Fitting an antibody to lumazine synthase

An aspartate on a loop of the target meets both chains of our starting antibody, offering a negative charge and a place to hydrogen-bond. The target is 6,7-dimethyl-8-ribityllumazine synthase from Methanosarcina barkeri, and the binder is an antibody Fv.

Target sequence: MTISLGFVVAEFNRDLTYQMELLGREHAEFLGATVKETILVPGVFDMPLAIKKLCQRDDIDAVVTIGSVIEGDTDHDQVVMQHAARKIMDLSLEFNKPVTLGIPGPGMTRMAAHERVDYAKRAVEAAVKLVRRL

Starting design: VH: QVQLVQSGAEVKKPGSSVKVSCKASGYTFTNYLISWVRQAPGQGLEWMGRINPLIGSTNYAQKFQGRVTITADKSTSTAYMELSSLRSEDTAVYYCARGIHWRPTAPALAYWGQGTTVTVSS VL: QSVLTQPPSASGTPGQRVTISCSGSSSNIGSDDVNWYQQLPGTAPKLLIYDDDERPRGVPDRFSGSKSGTSASLAISGLQSEDEADYYCAAREDSSNVLVFGGGIKLTVL

Co-folded model of the target and the binder:
Amino acid sequence: MTISLGFVVAEFNRDLTYQMELLGREHAEFLGATVKETILVPGVFDMPLAIKKLCQRDDIDAVVTIGSVIEGDTDHDQVVMQHAARKIMDLSLEFNKPVTLGIPGPGMTRMAAHERVDYAKRAVEAAVKLVRRL
Amino acid sequence: QVQLVQSGAEVKKPGSSVKVSCKASGYTFTNYLISWVRQAPGQGLEWMGRINPLIGSTNYAQKFQGRVTITADKSTSTAYMELSSLRSEDTAVYYCARGIHWRPTAPALAYWGQGTTVTVSS
Amino acid sequence: QSVLTQPPSASGTPGQRVTISCSGSSSNIGSDDVNWYQQLPGTAPKLLIYDDDERPRGVPDRFSGSKSGTSASLAISGLQSEDEADYYCAAREDSSNVLVFGGGIKLTVL
């Protein structure tokens, strides 16, 4: 069974999200999954259209989102993250595909964000497990 | 139990079109892709294309691109294959088939319709 | 000519083991799963093996699949007269996500 993933990665806080992306790719390879495409978007709130485009492809089984939302990045980081997470779940149901959340935050310090770069691995793990189990 | 029931046999003249139906039951229609496969007399299996009934997206084999249209009606749980500009070489049995798994990349076709014979003759 | 190559025929006697081959390329068998179909005369194809070596419910364990590189094999042990049929391999082309079939092999049981 060959599982094909799409990545949507935020450019905001790129020093963190680049590291997270690399960890996610490494874990996908370890699990025997293929990352078919990666779409870079400016920020977490810009992800929904990219997620939709990947979900529409018949060569992608699941989508993994990768971002980092640090306290003070926006005046409204709590609200932005809540709406992004809600929309991610809505897209998963709309397209009948796993769309997993590799976006630590909101409300974390930059040090805490560095400690949570492994969230990308968790999101990849979840996507692969969902494809296998469902 | 999963069941795919196809429309009856057709006799067509060259240059016309045929539309074959495939009514699905026993599962959630929008969760699985439907493929169309044909078999000319004495020949092997030939994949024509597939549809994702949830979103209406299609993928067609290059040989049929431009002549085949695959559609789905969620309200009746029915897929359709229309082949236009018919030639004598299009004489075949046409099957609809559902994948074993919901994954769009899982190619195995576990459930097949009974087949629809289309004869193209002048 | 099929993208996946199968010999046109094979034969065996009841009780014997028969192996049916399928050859492809790195863009299909070499990069994706192989499926096998049995077609009895006058009937629709039946899925026999998927994901290289998995059997659907109801397929006897005397049918087994394997893959090495760009080649796949279907083995039938304890051959029975009802195994006389056409057998097709199939795989996905990786780049286009289209399904391709082998040309089929007629198995005769003596």

Numbering is sequential along each chain, with no antibody scheme applied. Every structure and outcome here is computed, and nothing is measured in a lab.

That aspartate is target D58, initially held by heavy-chain R50 and N59 and light-chain N97. The antibody's CDR-H3 loop reaches target D61 and both ends of the target chain, while CDR-H2 rests against target F95. Each trial is compared with the working design, the best so far.

1. Q: Does the light-chain D32S variant retain less predicted affinity than the working design? A: No, about the same. Neither aspartate nor serine makes a steady target contact from this CDR-L1 position. Neighboring light-chain D33 gains a hydrogen bond to the backbone of target T2, while some contacts elsewhere lapse. The mutation is not kept.

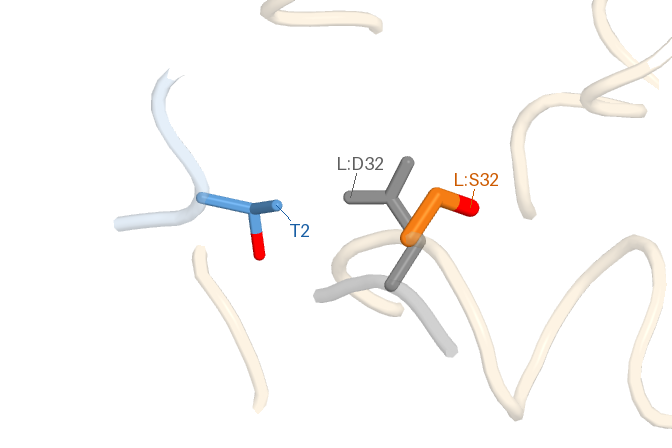
Light-chain D32S near target T2, with the old side chain gray, the new one orange and target residues blue. Each close-up shows one of several predicted models, with close polar atoms joined by dashes; the discussion ignores those that don't recur across predictions.

2. Q: True or false: heavy-chain P104Y changes predicted binding very little. A: False; it deteriorates sharply. The CDR-H3 proline nestles against target D58 and K97, whereas the tyrosine variant cannot be placed reliably. Proline is compact and restrains the backbone, and both traits may matter here. It stays.

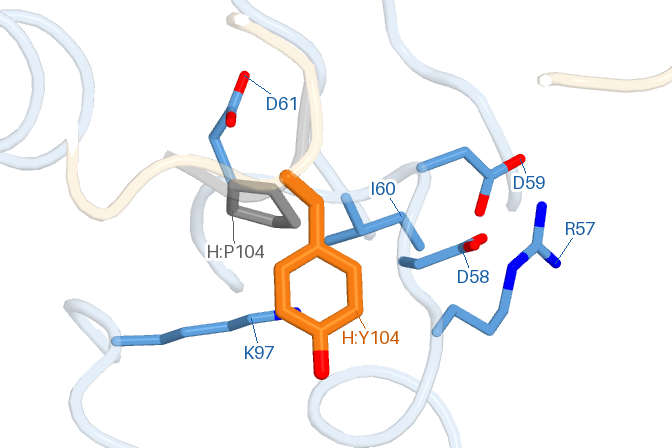
Heavy-chain P104Y with target R57 through D61 and K97.

3. Q: Tighter or looser predicted binding after light-chain D94Y? A: Much looser. The CDR-L3 aspartate forms a salt bridge with target K36, and with tyrosine the binding arrangement becomes uncertain. Lost charge, added bulk or both could be responsible. The aspartate remains.

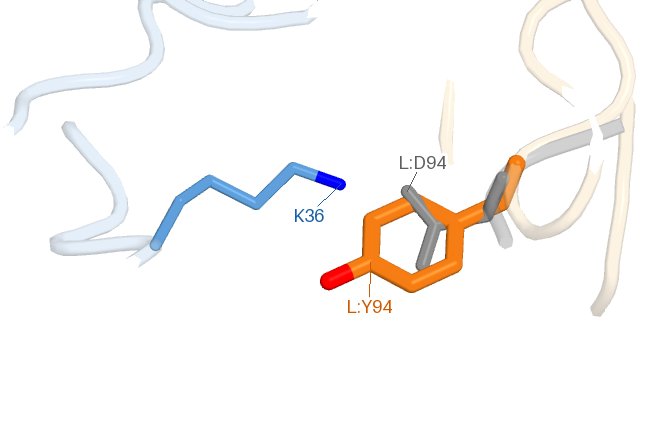
Light-chain D94Y beside target K36.

4. Q: Does heavy-chain T105N help or hurt modelled binding? A: It hurts. This CDR-H3 threonine lies against target D59 and D61 and hydrogen-bonds to the latter. Asparagine gives no dependable complex and is dropped. It can also donate hydrogen bonds, so threonine's particular reach and branched shape probably count.

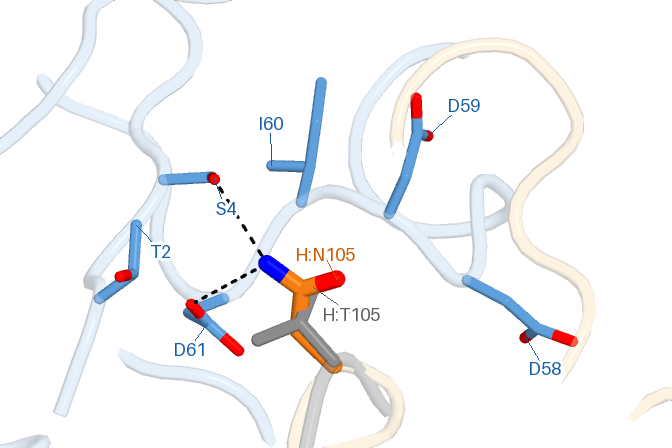
Heavy-chain T105N with target T2, S4 and D58 through D61.

5. Q: Is heavy-chain N31S a gain or a loss for predicted binding? A: Seemingly a large loss. The CDR-H1 asparagine only grazes target N96, yet the serine variant has no convincing placement. So faint a contact does not explain the result. The asparagine is retained.

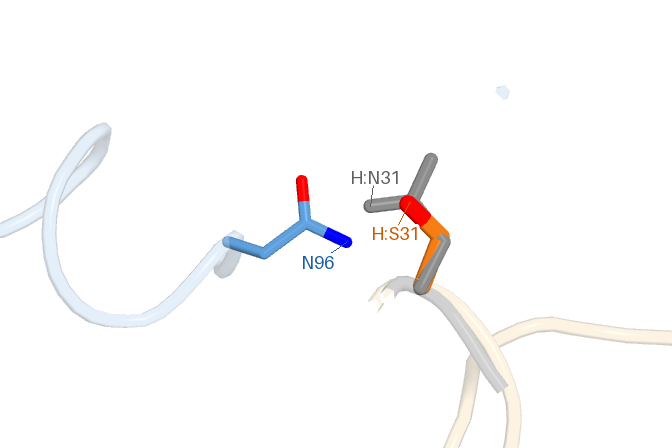
Heavy-chain N31S near target N96.

6. Q: Is heavy-chain T105H predicted to be affinity-enhancing, affinity-reducing or neutral? A: Strongly affinity-reducing. Threonine's fit against target D59 and D61 gives way to an uncertain structure, so threonine stays. Histidine fares worse than the smaller asparagine, suggesting that space beside this acidic loop is limited.

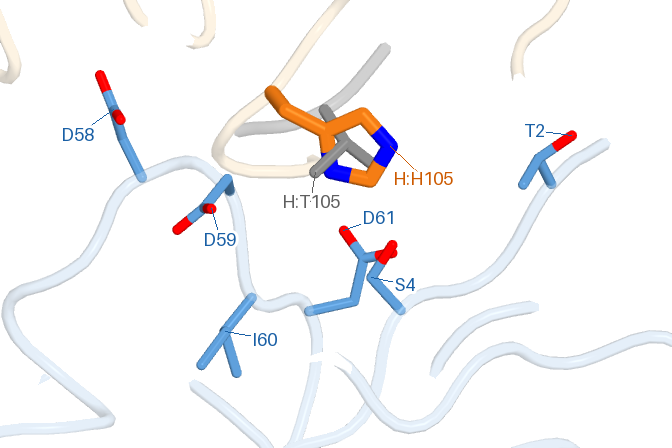
Heavy-chain T105H with target T2, S4 and D58 through D61.

7. Q: Does combining heavy-chain I55H and P104Q with light-chain S31Y leave less predicted affinity? A: Yes, far less. Beforehand, heavy-chain I55 leans on target Q56 and F95, heavy-chain P104 meets target D58 and K97, and light-chain S31 brushes target T2. The new contacts cannot be trusted, and the set is discarded. Trial 2 makes losing the proline a suspect, but no mutation is isolated here.

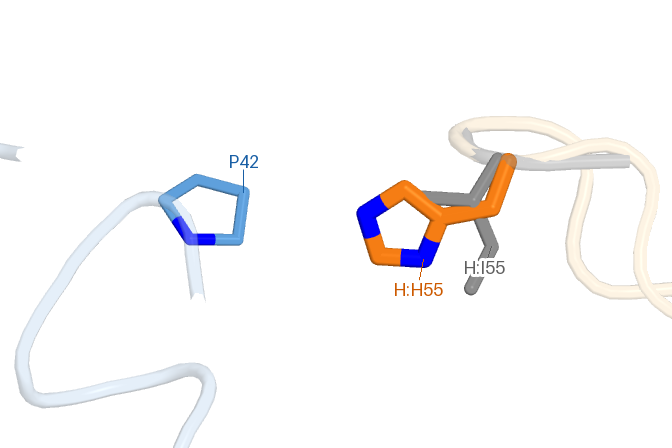
Heavy-chain I55H near target P42, with the old binder laid onto the new pose.

8. Q: True or false: light-chain D94Q hardly changes computed binding. A: False; it deteriorates. Glutamine is polar but longer than aspartate, and it cannot form the salt bridge with target K36. The variant's placement is unclear, and it is set aside. Together with the tyrosine result, this suggests a preference for a short side chain, a negative charge or both.

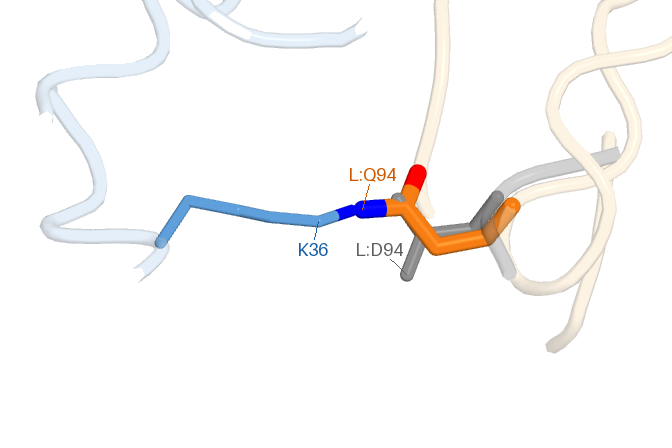
Light-chain D94Q beside target K36.

9. Q: Tighter or looser modelled binding after light-chain D33N? A: Neither, really. The CDR-L1 aspartate skims target M1 and T2, while asparagine settles against M1 and hydrogen-bonds to its backbone. Other contacts appear too, but heavy-chain R103 leaves target M1 and light-chain N97 loses a hydrogen bond to target D58. Gains and losses may cancel, and the working design stands.

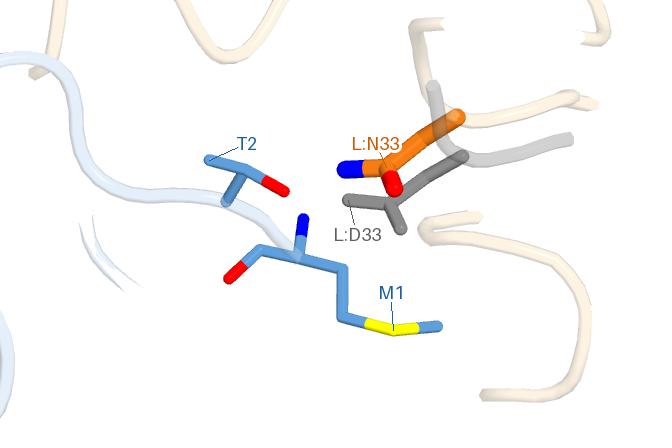
Light-chain D33N with target M1 and T2.

10. Q: Do heavy-chain I55T and A106G with light-chain E93D help or hurt predicted binding? A: They help, and all three are carried forward. The smaller threonine keeps isoleucine's contact with target F95 but gives up Q56; the other two positions have no steady target contact before or after. Target D58 changes partners, gaining hydrogen bonds from heavy-chain N52 and S57 while losing its salt bridge with heavy-chain R50 and a hydrogen bond from light-chain N97. Heavy-chain H101 also bonds to the backbone of target V131. This rearrangement may explain the gain, though no single mutation can claim it.

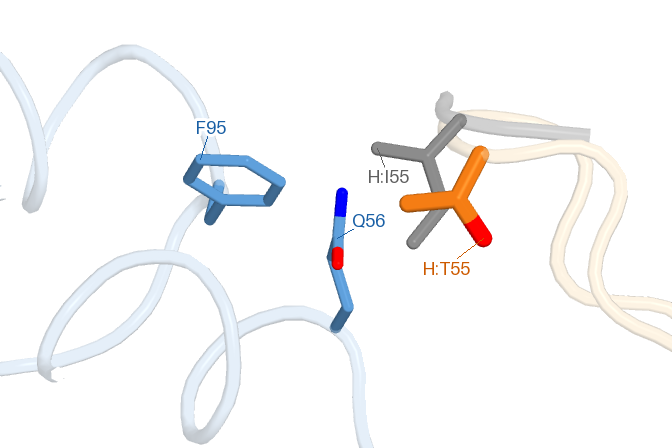
Heavy-chain I55T with target Q56 and F95.

11. Q: Are heavy-chain W102Q and P104R with light-chain D94Y a gain or a loss for modelled binding? A: Seemingly a loss, so none is kept. The antibody shifts on the target. Tryptophan's packing against target K97, P98, V131 and L134 gives way to a glutamine hydrogen bond with target N96. Where proline met target D58, D61 and K97, arginine instead reaches M1 and the V131 backbone. Tyrosine touches target T2 and K36 and hydrogen-bonds to S4, but the salt bridge is gone. Collectively, the new contacts appear to be poor substitutes.

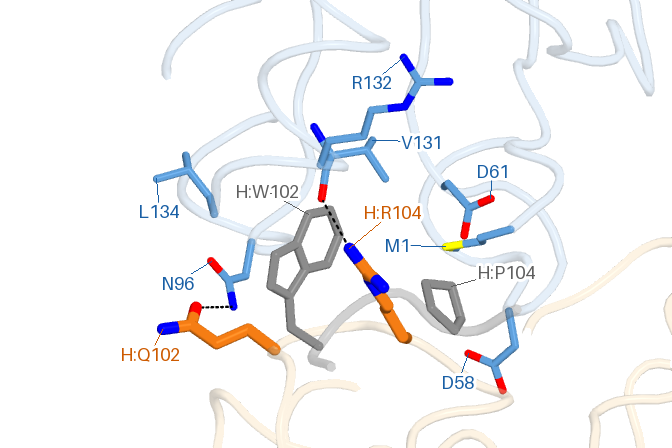
Heavy-chain W102Q and P104R with target M1, D58, D61, N96, V131, R132 and L134.

12. Q: On the current working design, is light-chain D32S predicted to enhance affinity, reduce it or be neutral? A: It enhances it, and serine is adopted. Both side chains only brush target T2, so contacts offer no explanation. The same mutation is neutral in trial 1, a reminder that its effect can depend on the surrounding sequence.

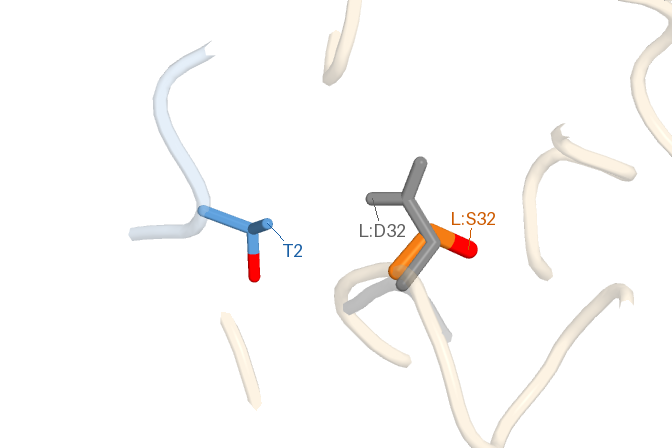
Light-chain D32S near target T2.

13. Q: Does the heavy-chain I100K variant retain less predicted affinity? A: No, it holds more, and becomes the working design. Neither residue at this CDR-H3 position steadily touches the target. A positive charge might complement the site's aspartates from a distance, but no direct contact supports that idea.

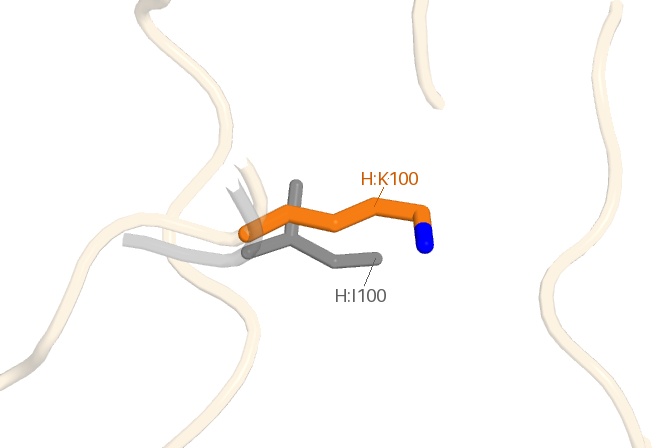
Heavy-chain I100K, with no target residue close enough to draw.

14. Q: True or false: heavy-chain T55I changes expected binding very little. A: True. Restoring isoleucine in CDR-H2 recovers the contact with target Q56 and keeps that with F95, to no clear benefit, so threonine stays. This suggests that the gain in trial 10 does not rest on threonine alone, although the background has since changed.

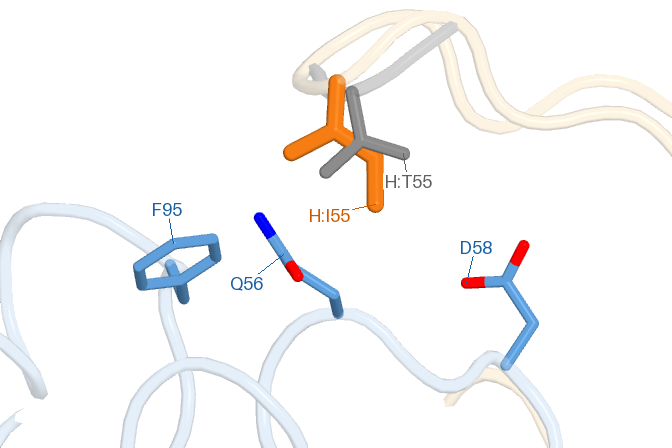
Heavy-chain T55I with target Q56, D58 and F95.

15. Q: Tighter or looser predicted binding after heavy-chain L54I and G106A with light-chain P56A? A: Looser, and the set is dropped. Isoleucine meets target F95 as leucine does, and the other two positions make no lasting target contact either way. Heavy-chain T55 gains target Q56, but heavy-chain H101 loses its hold on target V131 and heavy-chain P104 parts from target D61. A disturbed CDR-H3 may be the cost, though the responsible mutation is unknown.

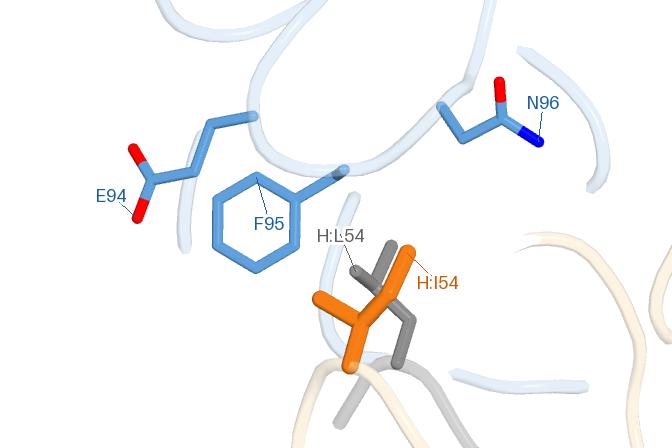
Heavy-chain L54I with target E94, F95 and N96.

16. Q: Does light-chain S32H help or hurt computed binding? A: It hurts badly. Serine sits at the fringe of target T2, and with histidine no trustworthy complex emerges. Both aspartate and serine are tolerated, so the ring may be too bulky for this part of CDR-L1. Serine stays.

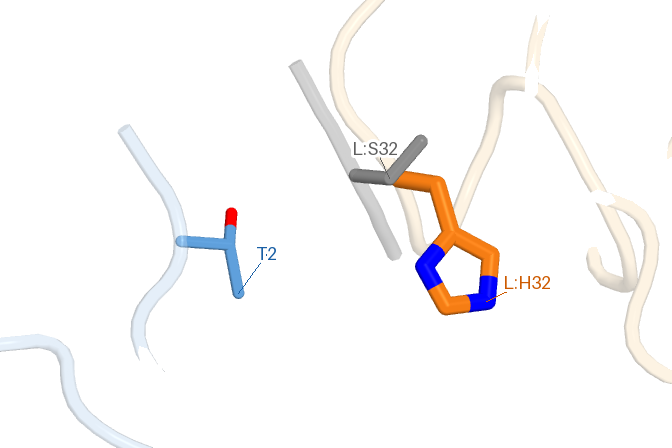
Light-chain S32H near target T2.

17. Q: Would you call heavy-chain W102G a gain or a loss for predicted binding? A: Seemingly a loss. Tryptophan covers target P98, V131 and L134 and hydrogen-bonds to the L134 backbone, while glycine makes no steady contact. Heavy-chain H101 and P104 lose contacts as well. The large ring, which is retained, probably both buries this hydrophobic patch and braces CDR-H3.

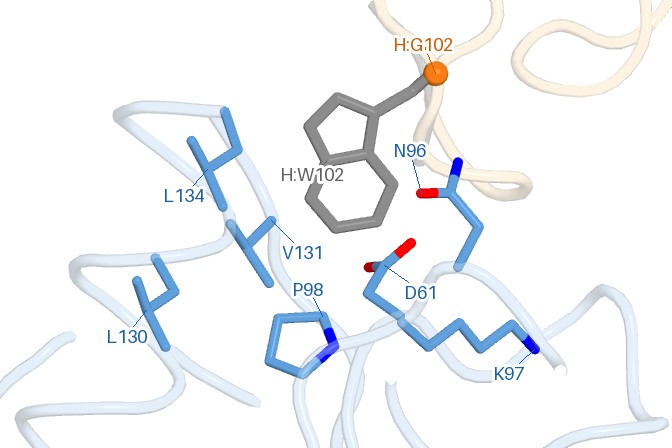
Heavy-chain W102G with target residues including P98, L130, V131 and L134.

18. Q: Are heavy-chain L54N and S57T with light-chain D94S predicted to be affinity-enhancing, affinity-reducing or neutral? A: Neutral, and they are not adopted. Asparagine trades leucine's packing against target F95 for a hydrogen bond to the target E94 backbone, and threonine preserves serine's bond to target D58. Light-chain S94 loses the salt bridge with target K36 but keeps the backbone hydrogen bond, while light-chain R92 no longer sits near that like-charged lysine. The salt bridge thus seems dispensable in this combination, perhaps because other changes compensate.

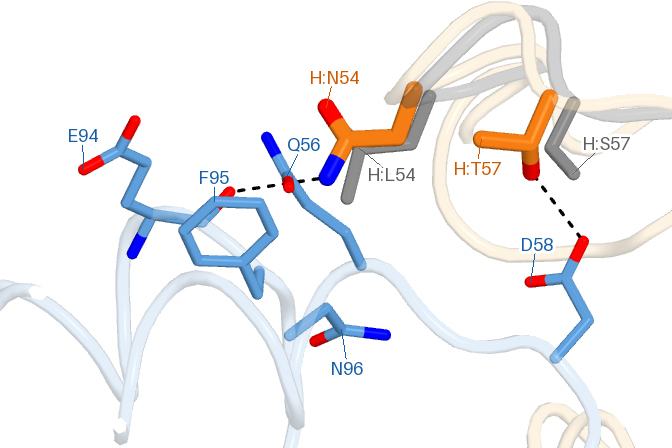
Heavy-chain L54N and S57T with target Q56, D58, E94, F95 and N96.

19. Q: Does the heavy-chain P107F variant retain less modelled affinity? A: No, it holds more, and the mutation is kept. Neither proline nor phenylalanine steadily contacts the target, but heavy-chain R50 gains a hydrogen bond to the backbone of target D58. The benefit may be indirect, through a change in how CDR-H3 sits.

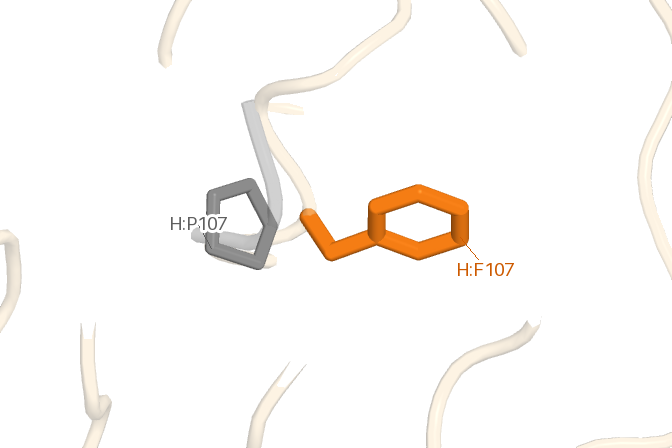
Heavy-chain P107F, with no target residue close enough to draw.

The best design is the one from trial 19, predicted to bind far better than the start. It carries heavy-chain I55T, I100K, A106G and P107F, plus light-chain D32S and E93D.

Final design: VH: QVQLVQSGAEVKKPGSSVKVSCKASGYTFTNYLISWVRQAPGQGLEWMGRINPLTGSTNYAQKFQGRVTITADKSTSTAYMELSSLRSEDTAVYYCARGKHWRPTGFALAYWGQGTTVTVSS VL: QSVLTQPPSASGTPGQRVTISCSGSSSNIGSSDVNWYQQLPGTAPKLLIYDDDERPRGVPDRFSGSKSGTSASLAISGLQSEDEADYYCAARDDSSNVLVFGGGIKLTVL

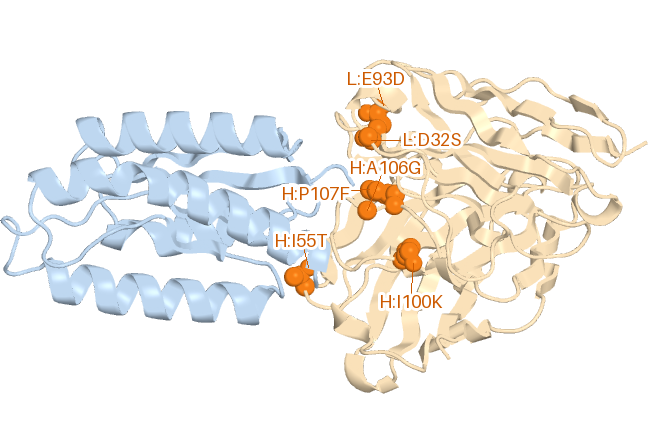
The whole final complex, with the target pale blue, the binder pale orange and side chains that differ from the start as orange spheres.

So what does this target want? The predictions favor a CDR-H3 that serves both a hydrophobic patch and an acidic loop. A large aromatic, heavy-chain W102, covers target P98, V131 and L134, with heavy-chain H101 bonding to the target backbone alongside. Positive heavy-chain R103 pairs with target D61, compact heavy-chain P104 fits against target D58, D61 and K97, and heavy-chain T105 offers target D61 a short hydrogen-bonding side chain.

Around that core, they favor hydrogen-bond donors for target D58: heavy-chain N52 and S57 for its side chain, and heavy-chain R50 and light-chain N97 for its backbone. Heavy-chain N31 bonds to target N96 and is worth preserving. Light-chain D33 holds the target's N-terminus, and a short polar residue such as light-chain D94 suits target K36. Heavy-chain positions 54 and 55, beside target F95, appear more forgiving.

The predictions argue against stripping away the tryptophan, or putting bulky side chains at heavy-chain 104 and 105 or light-chain 32 and 94. They favor keeping the core side chains and varying their neighbors, since most of the retained mutations have little or no direct contact with the target.